# Tuning a nanobody against Wallemia ribosomal protein mL53

A phenylalanine on a loop of the target sits among hydrophobic side chains from the starting nanobody, with a helix and a strand nearby. The target is large ribosomal subunit protein mL53 from Wallemia. All structures and binding effects here are computed, not measured.

Target sequence: MSIFSYVTNLKLLFNPFHSSSKLCRNVLSLVPPSASTQVNVNITKRDVNSQMVLEYKNGQKLDLEVTDNLDYHSLMRQISKTPNELKLKESI

Starting nanobody: EVQLVESGGRLVRTGGSLRLSCAASGFTFRNYWVGWFRQAPGKEREVVAAILGSFNITWHADFVKGRFTISRDNAKNTVYLQMNSLKPEDTAVYYCAAIGSSADSPDEIYWGQGTQVTVSS

Predicted complex (target, then binder):
């Protein structure tokens, strides 16, 4: 089950035409085409870190700065925290 | 190999309209970010508009919003830029660019050769 089944909105501020955007491109590629998740992108032309905002089904919001120091596993751990908690609640 | 060929650039009068085309080969359009950039003499290349086929996501820079529209034709594997209400400051070489939208895609930007747009007073 994709964590994006618990995500209502994914908002990205990044430059997809820059090598630094690989994490954002990777996360976006994980969203199933059939998901109900709203995806919004705003493209920055500047040499700034990317921003990623996730809104979850329980109303929680995660606002992340995607820096060169952030790796894929750390990013996935952060964005998965709320979905994992929600999934556990459904199992009880 | 990804190849991009722009066409449609020409001289137009202020207030005129123009449609640019970017024909692509070597990729499935659905799996790539495709963007239009422009570069005026002595200026840095700047992104004008972009489209991601897999989500039908489009984006337009504020300086062209309401005037330019990016679109695609999957059957022709072509991305368009409809340019309306043209101004002299829109004069530039317009470039098409593409980059893969997934982790498995090459982490490389492919560029076309450019097409000249000139807007006269």
């Amino acid at each position: 089950m994709s964590i994006f089944s618990y995500v209502t909105n994914l908002k990205l501020l990044f430059n997809p035409f820059h090598s630094s955007s690989k994490l954002c491109r990777n996360v976006l590629s994980l969203v199933p085409p059939s998901a109900s998740t709203q995806v919004n992108v705003n493209i920055t032309k500047r040499d700034v870190n990317s921003q990623m905002v996730l809104e979850y089904k329980n109303g929680q919001k995660l606002d992340l700065e995607v820096t060169d120091n952030l790796d894929y596993h750390s990013l996935m751990r952060q964005i998965s925290k709320t979905p994992n908690e929600l999934k556990l609640k459904e199992s009880i | 190999e990804v190849q991009l060929v722009e066409s449609g650039g020409r001289l137009v009068r202020t207030g005129g309209s123009l449609r640019l085309s970017c024909a692509a080969s070597g990729f499935t359009f659905r799996n790539y970010w495709v963007g239009w950039f422009r570069q005026a003499p002595g200026k840095e290349r700047e992104v004008v508009a972009a489209i991601l086929g897999s989500f039908n996501i489009t984006w337009h820079a504020d300086f062209v919003k309401g005037r330019f529209t990016i679109s695609r034709d999957n059957a022709k594997n072509t991305v368009y830029l409809q340019m309306n209400s043209l101004k002299p400051e829109d004069t530039a070489v317009y470039y098409c660019a593409a980059i893969g939208s997934s982790a498995d895609s090459p982490d490389e930007i492919y560029w076309g050769q450019g097409t000249q747009v000139t807007v006269s007073s």

That phenylalanine is target F17, surrounded by the binder's W33, F37, A50, I99 and I109. Below, target residues are always labelled as such, and the rest belong to the binder. Each design is compared with its parent, the best design so far.

1. The first design combines F55->R in CDR2 with I109->L in CDR3. F55 rests against target L28 and V31, and I109 against target F17. The pair is predicted to boost binding and becomes the parent. R55 still touches target V31 and hydrogen-bonds to its backbone, a plausible source of the gain, while L109 stays on target F17.

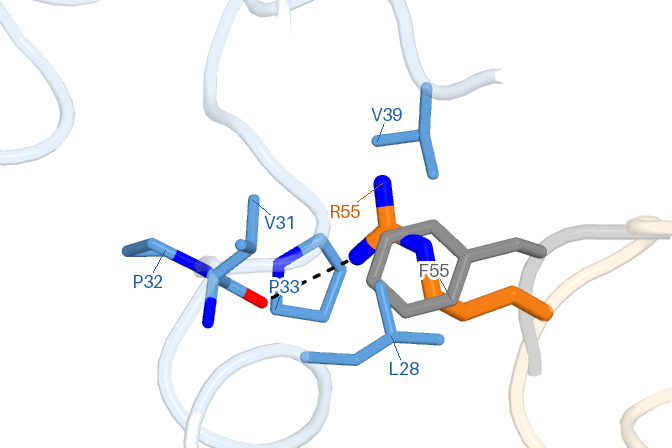
F55->R near target L28 and V31, with the old side chain gray, the new one orange and target residues blue. Throughout, dashed lines are the polar contacts of just the one model drawn; the text goes by what most predictions agree on, which may be fewer bonds.

2. A103->D changes a CDR3 residue that grazes target N26 and S29. Predicted affinity is about the same, so the parent stays. D103 forms a salt bridge with target K22 and a backbone hydrogen bond to target N26, perhaps only repaying the cost of stripping water from its charge.

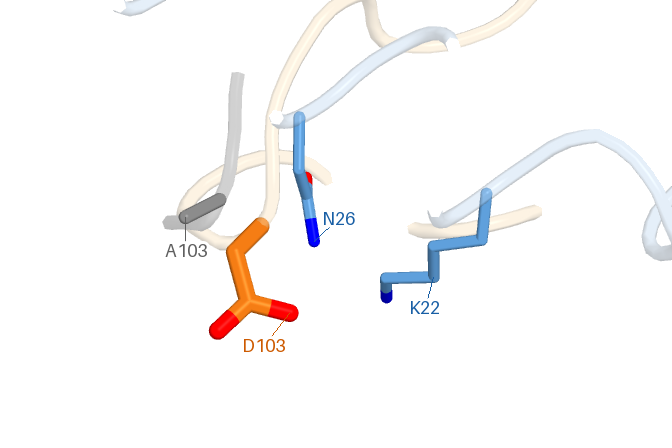
A103->D beside target K22 and N26.

3. W33->F in CDR1 comes with L109->N. W33 spans target F14, P16, F17, R25 and V41, while L109 touches target F17. Predicted affinity is far lower. Neither replacement holds target F17, and D107 loses its salt bridge to target R25. A smaller ring and a polar amide probably make a poor pocket for phenylalanine.

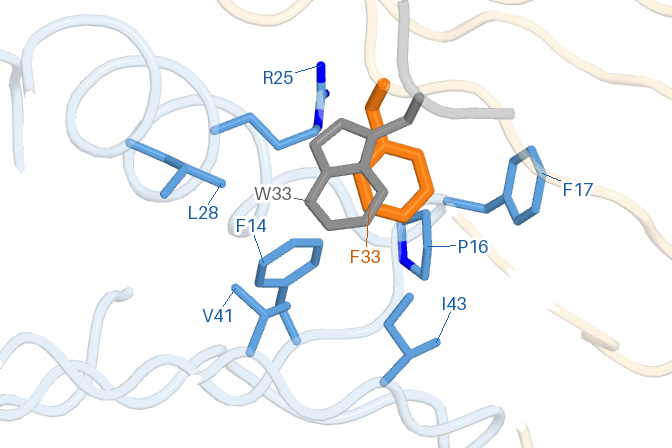
W33->F among target F14, P16, F17 and R25.

4. V34->I alters a CDR1 residue that brushes target F17, and G100->A a CDR3 residue whose backbone hydrogen-bonds to target R25. The pair is predicted to be harmless but is not kept. Both contacts persist and A103 settles against target N26, suggesting room for these small additions.

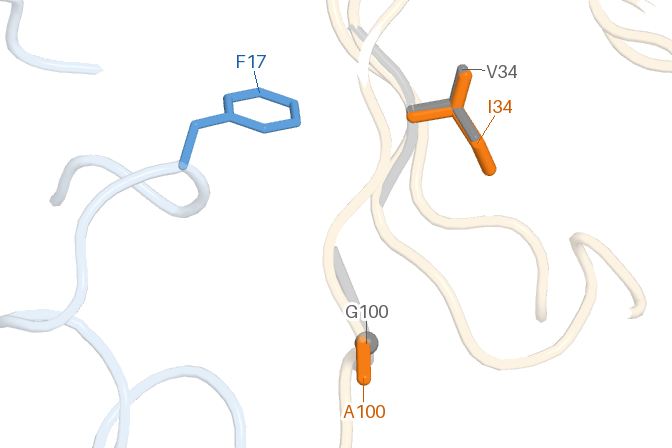
G100->A and V34->I with target F17.

5. V34->M and, in CDR3, A97->I enlarge two residues at the fringe of target F17. Together they are predicted to diminish binding sharply. Neither keeps a stable target contact, and W33 loses target F17. The added bulk may distort the pocket from behind.

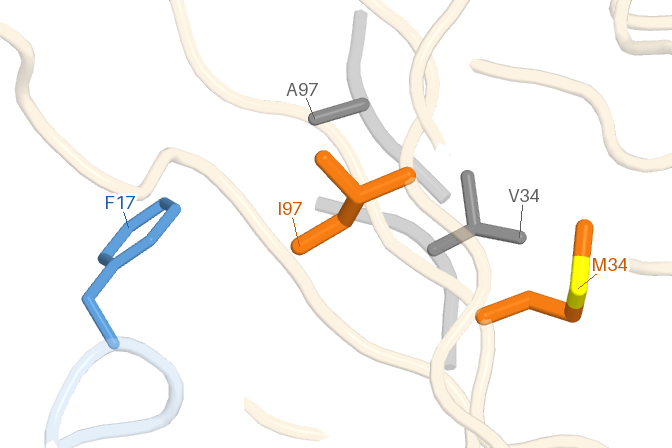
A97->I and V34->M with target F17.

6. A50->L and W59->V both fall in CDR2. A50 touches target F17, while W59 lies on target N42 and I43, hydrogen-bonding to the former. Predicted affinity drops steeply. V59 reaches target V41 and I43, but L50 and W33 are both off target F17. Leucine may crowd the pocket, though the missing tryptophan could also matter.

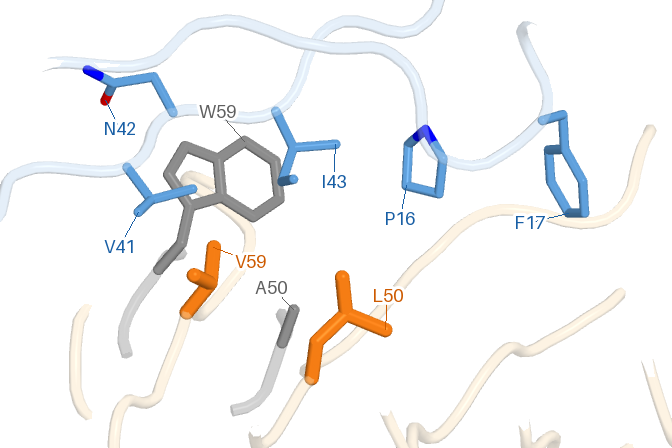
W59->V and A50->L near target F17, N42 and I43.

7. R55->W and D107->Y replace the arginine bonded to target V31 and the CDR3 aspartate paired with target R25. The design is predicted to be harmful. W55 hydrogen-bonds to the backbone of target L28, and Y107 to that of target F17. These gains may not cover the lost salt bridge.

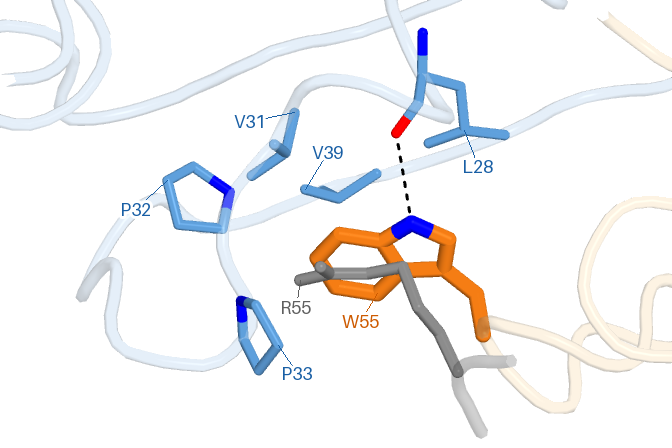
R55->W near target L28, V31 and V39.

8. I99->L rearranges a CDR3 side chain lying against target F17 and R25. Predicted affinity is much lower. L99 keeps only target R25, and W33 and A50 also lose target F17. Isoleucine branches at the beta carbon, next to the backbone, and that shape seems to support the whole pocket.

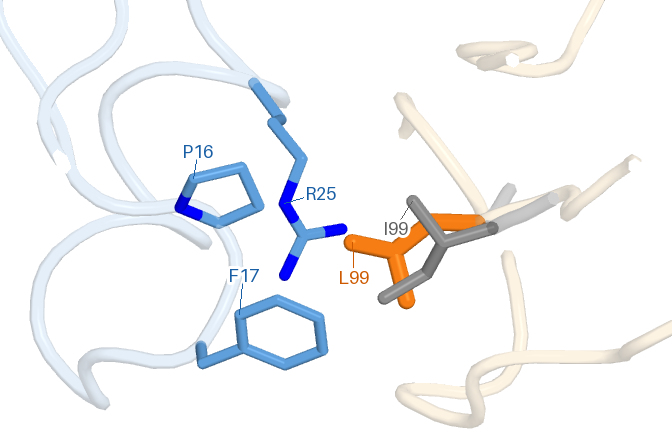
I99->L beside target P16, F17 and R25.

9. I99->D puts a charge at that same contact with target F17 and R25, while A103->Y enlarges a residue skimming target N26 and S29. This is predicted to be very harmful. D99 forms a salt bridge with target R25 and Y103 meets target N26 and Y72, but the binder shifts, taking W33 and A50 off target F17. A carboxylate probably suits this greasy pocket poorly.

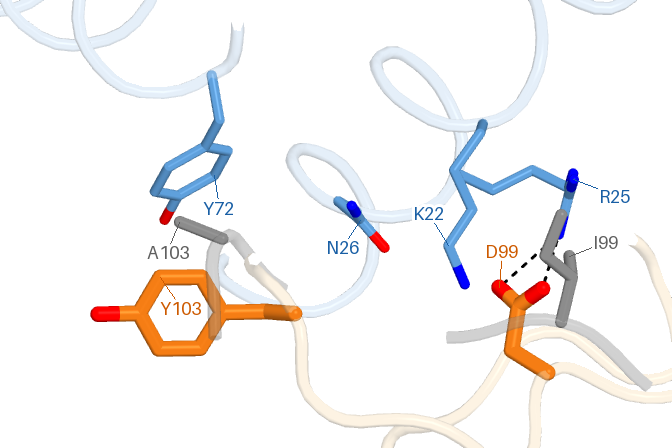
I99->D and A103->Y near target R25, N26 and Y72, with the old binder laid onto the new pose.

10. W59->F shrinks the ring on target N42 and I43. The mutation is predicted to diminish binding. F59 retains only target I43, and I57 loses target V39. Tryptophan's breadth and its hydrogen-bonding nitrogen may both contribute.

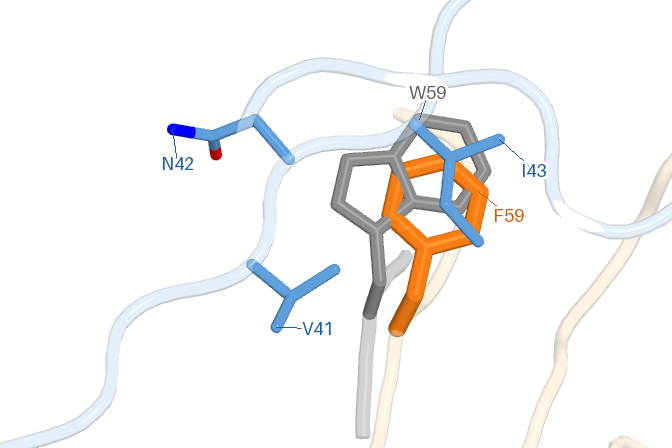
W59->F along target V41, N42 and I43.

11. W59->Y and I99->Y change the residues facing target N42 and I43, and target F17 and R25, respectively. Predicted affinity is lower. Y59 keeps both neighbours without the hydrogen bond, while Y99 adds target H18 and S19. Extra contacts apparently cannot replace the original fit.

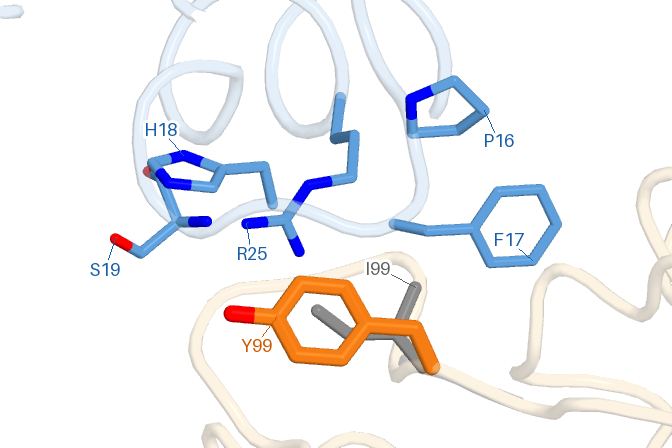
I99->Y among target F17, H18, S19 and R25.

12. L52->I and R55->Q alter the CDR2 contacts with target L28 and V31, respectively. The pair is predicted to be harmful. I52 moves to target P16 and V41, and Q55 bonds to the backbone of target P32. W33 loses target F17 and V41, possibly because I52 intrudes on its space.

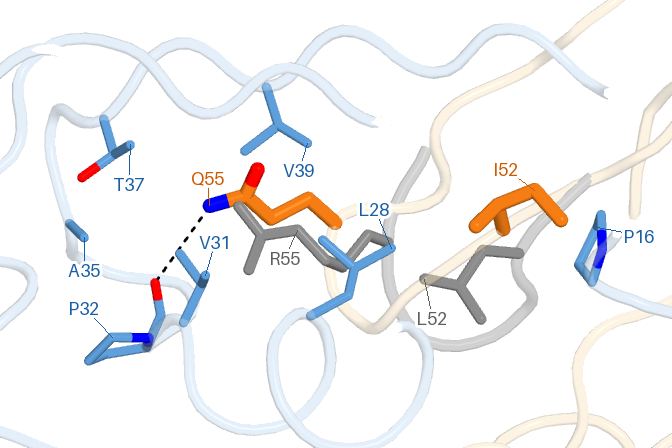
R55->Q and L52->I near target P16, L28, V31 and P32.

13. G100->A returns, now with S102->V in CDR3. G100 bonds through its backbone to target R25, and S102 lightly brushes target N26 and S29. Predicted affinity is higher, and both mutations enter the parent. A100 keeps the bond, V102 remains peripheral, and A103 now rests on target K22. The loop may be better seated, though neither mutation is tested alone.

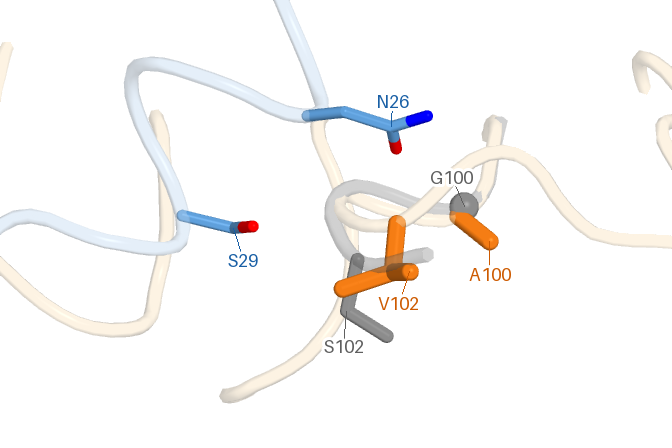
S102->V and G100->A near target N26 and S29.

14. P106->D changes a CDR3 residue with no lasting hold on the target. It is predicted to be helpful and is carried forward. D106 makes no stable contact either, so contacts do not explain the gain.

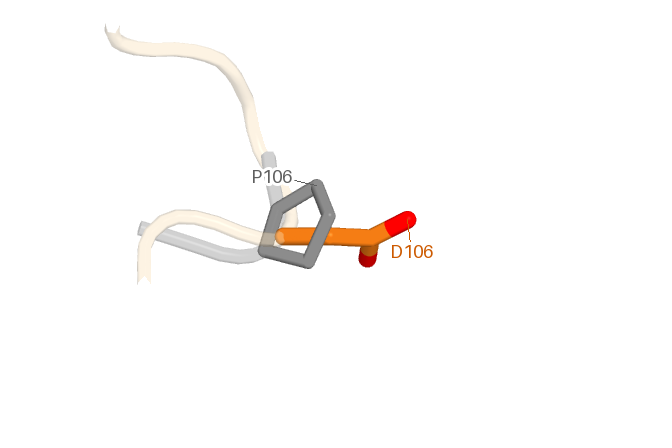
P106->D, with no target residue close enough to draw.

15. N31->D, at a CDR1 position without a stable target contact, accompanies I99->T, where isoleucine touches target F17 and R25. Predicted binding is essentially unchanged, and the parent stays. T99 keeps both contacts and hydrogen-bonds to target R25. Threonine is also beta-branched, supporting the idea that shape matters here.

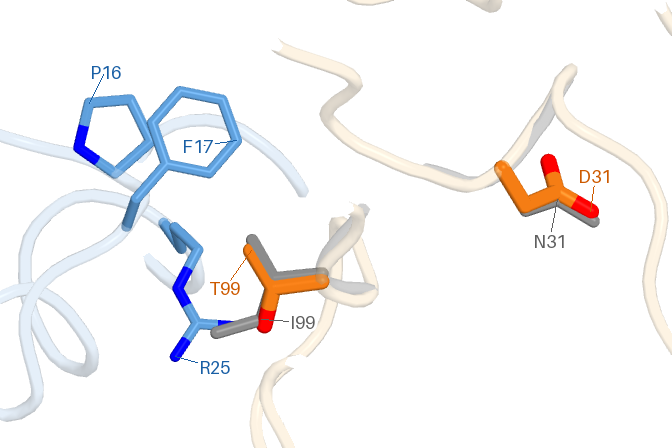
I99->T and N31->D with target P16, F17 and R25.

16. V102->F and A103->Y add rings to CDR3. V102 grazes target R25, N26 and S29, while A103 touches target K22 and bonds through its backbone to target N26. Predicted affinity is lower. The new residues keep those contacts, but D107 no longer rests on target K22, perhaps through crowding.

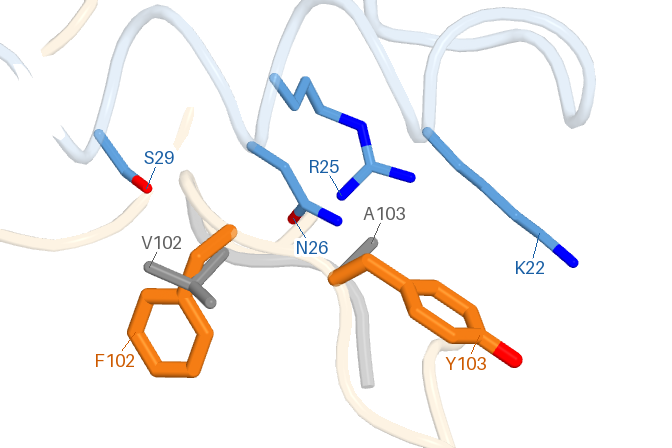
A103->Y and V102->F along target K22, R25, N26 and S29.

17. S101->A removes a hydroxyl from a CDR3 residue that skims target R25, N26 and S29. It is predicted to be harmless, and the parent is retained. A101 gains a backbone hydrogen bond to target S29, and the hydroxyl appears dispensable.

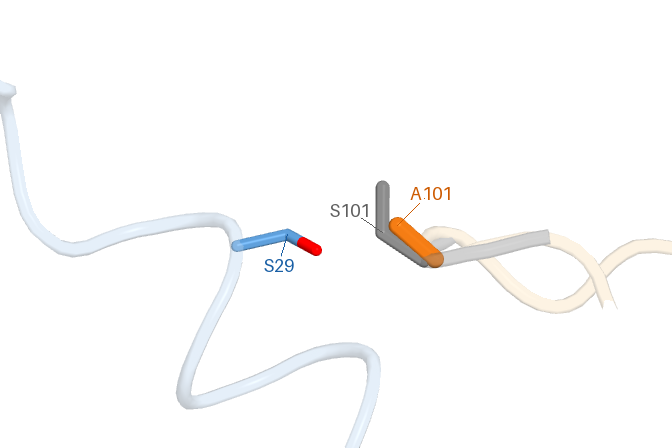
S101->A beside target S29.

18. W33->V and D107->W replace the ring spanning target F14, P16, F17, R25 and V41 and the aspartate on target K22 and R25. The design is predicted to diminish binding greatly. It cannot be placed reliably on the target, so its contacts are unknown. Losing the central ring and the salt bridge together probably removes too much support.

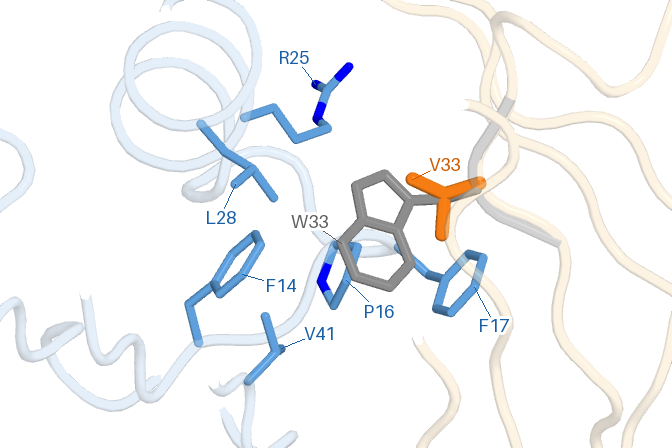
W33->V near target F14, P16, F17 and R25, with the variant laid onto the earlier design's pose.

The best design overall is design 14, carrying F55->R, G100->A, S102->V, P106->D and I109->L. Its predicted affinity is far higher than the starting nanobody's, and its interface is modelled with confidence.

Final sequence: EVQLVESGGRLVRTGGSLRLSCAASGFTFRNYWVGWFRQAPGKEREVVAAILGSRNITWHADFVKGRFTISRDNAKNTVYLQMNSLKPEDTAVYYCAAIASVADSDDELYWGQGTQVTVSS

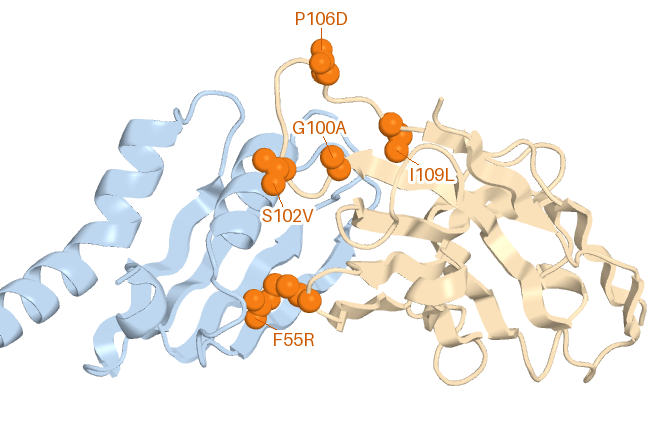
The final complex, with the target pale blue, the binder pale orange and side chains that differ from the start as orange spheres.

Above all, the predictions favor a snug hydrophobic pocket for target F17: broad W33, framework F37, small A50, aliphatic L109 and a beta-branched isoleucine or threonine at 99. Around it, they favor W59 on target N42 and I43, hydrophobic L52 and I57 near target L28, R55 at the backbone of target V31, and acidic D107 against target R25. Compact A100, V102 and A103 suit the target helix, and D106 is predicted to help without a stable contact.

They disfavor shrinking either interface tryptophan, crowding the pocket, and placing large rings at 102, 103 or 107, although most of that evidence comes from paired mutations. New contacts elsewhere are no substitute for the pocket: every design in which W33 loses target F17 has lower predicted affinity.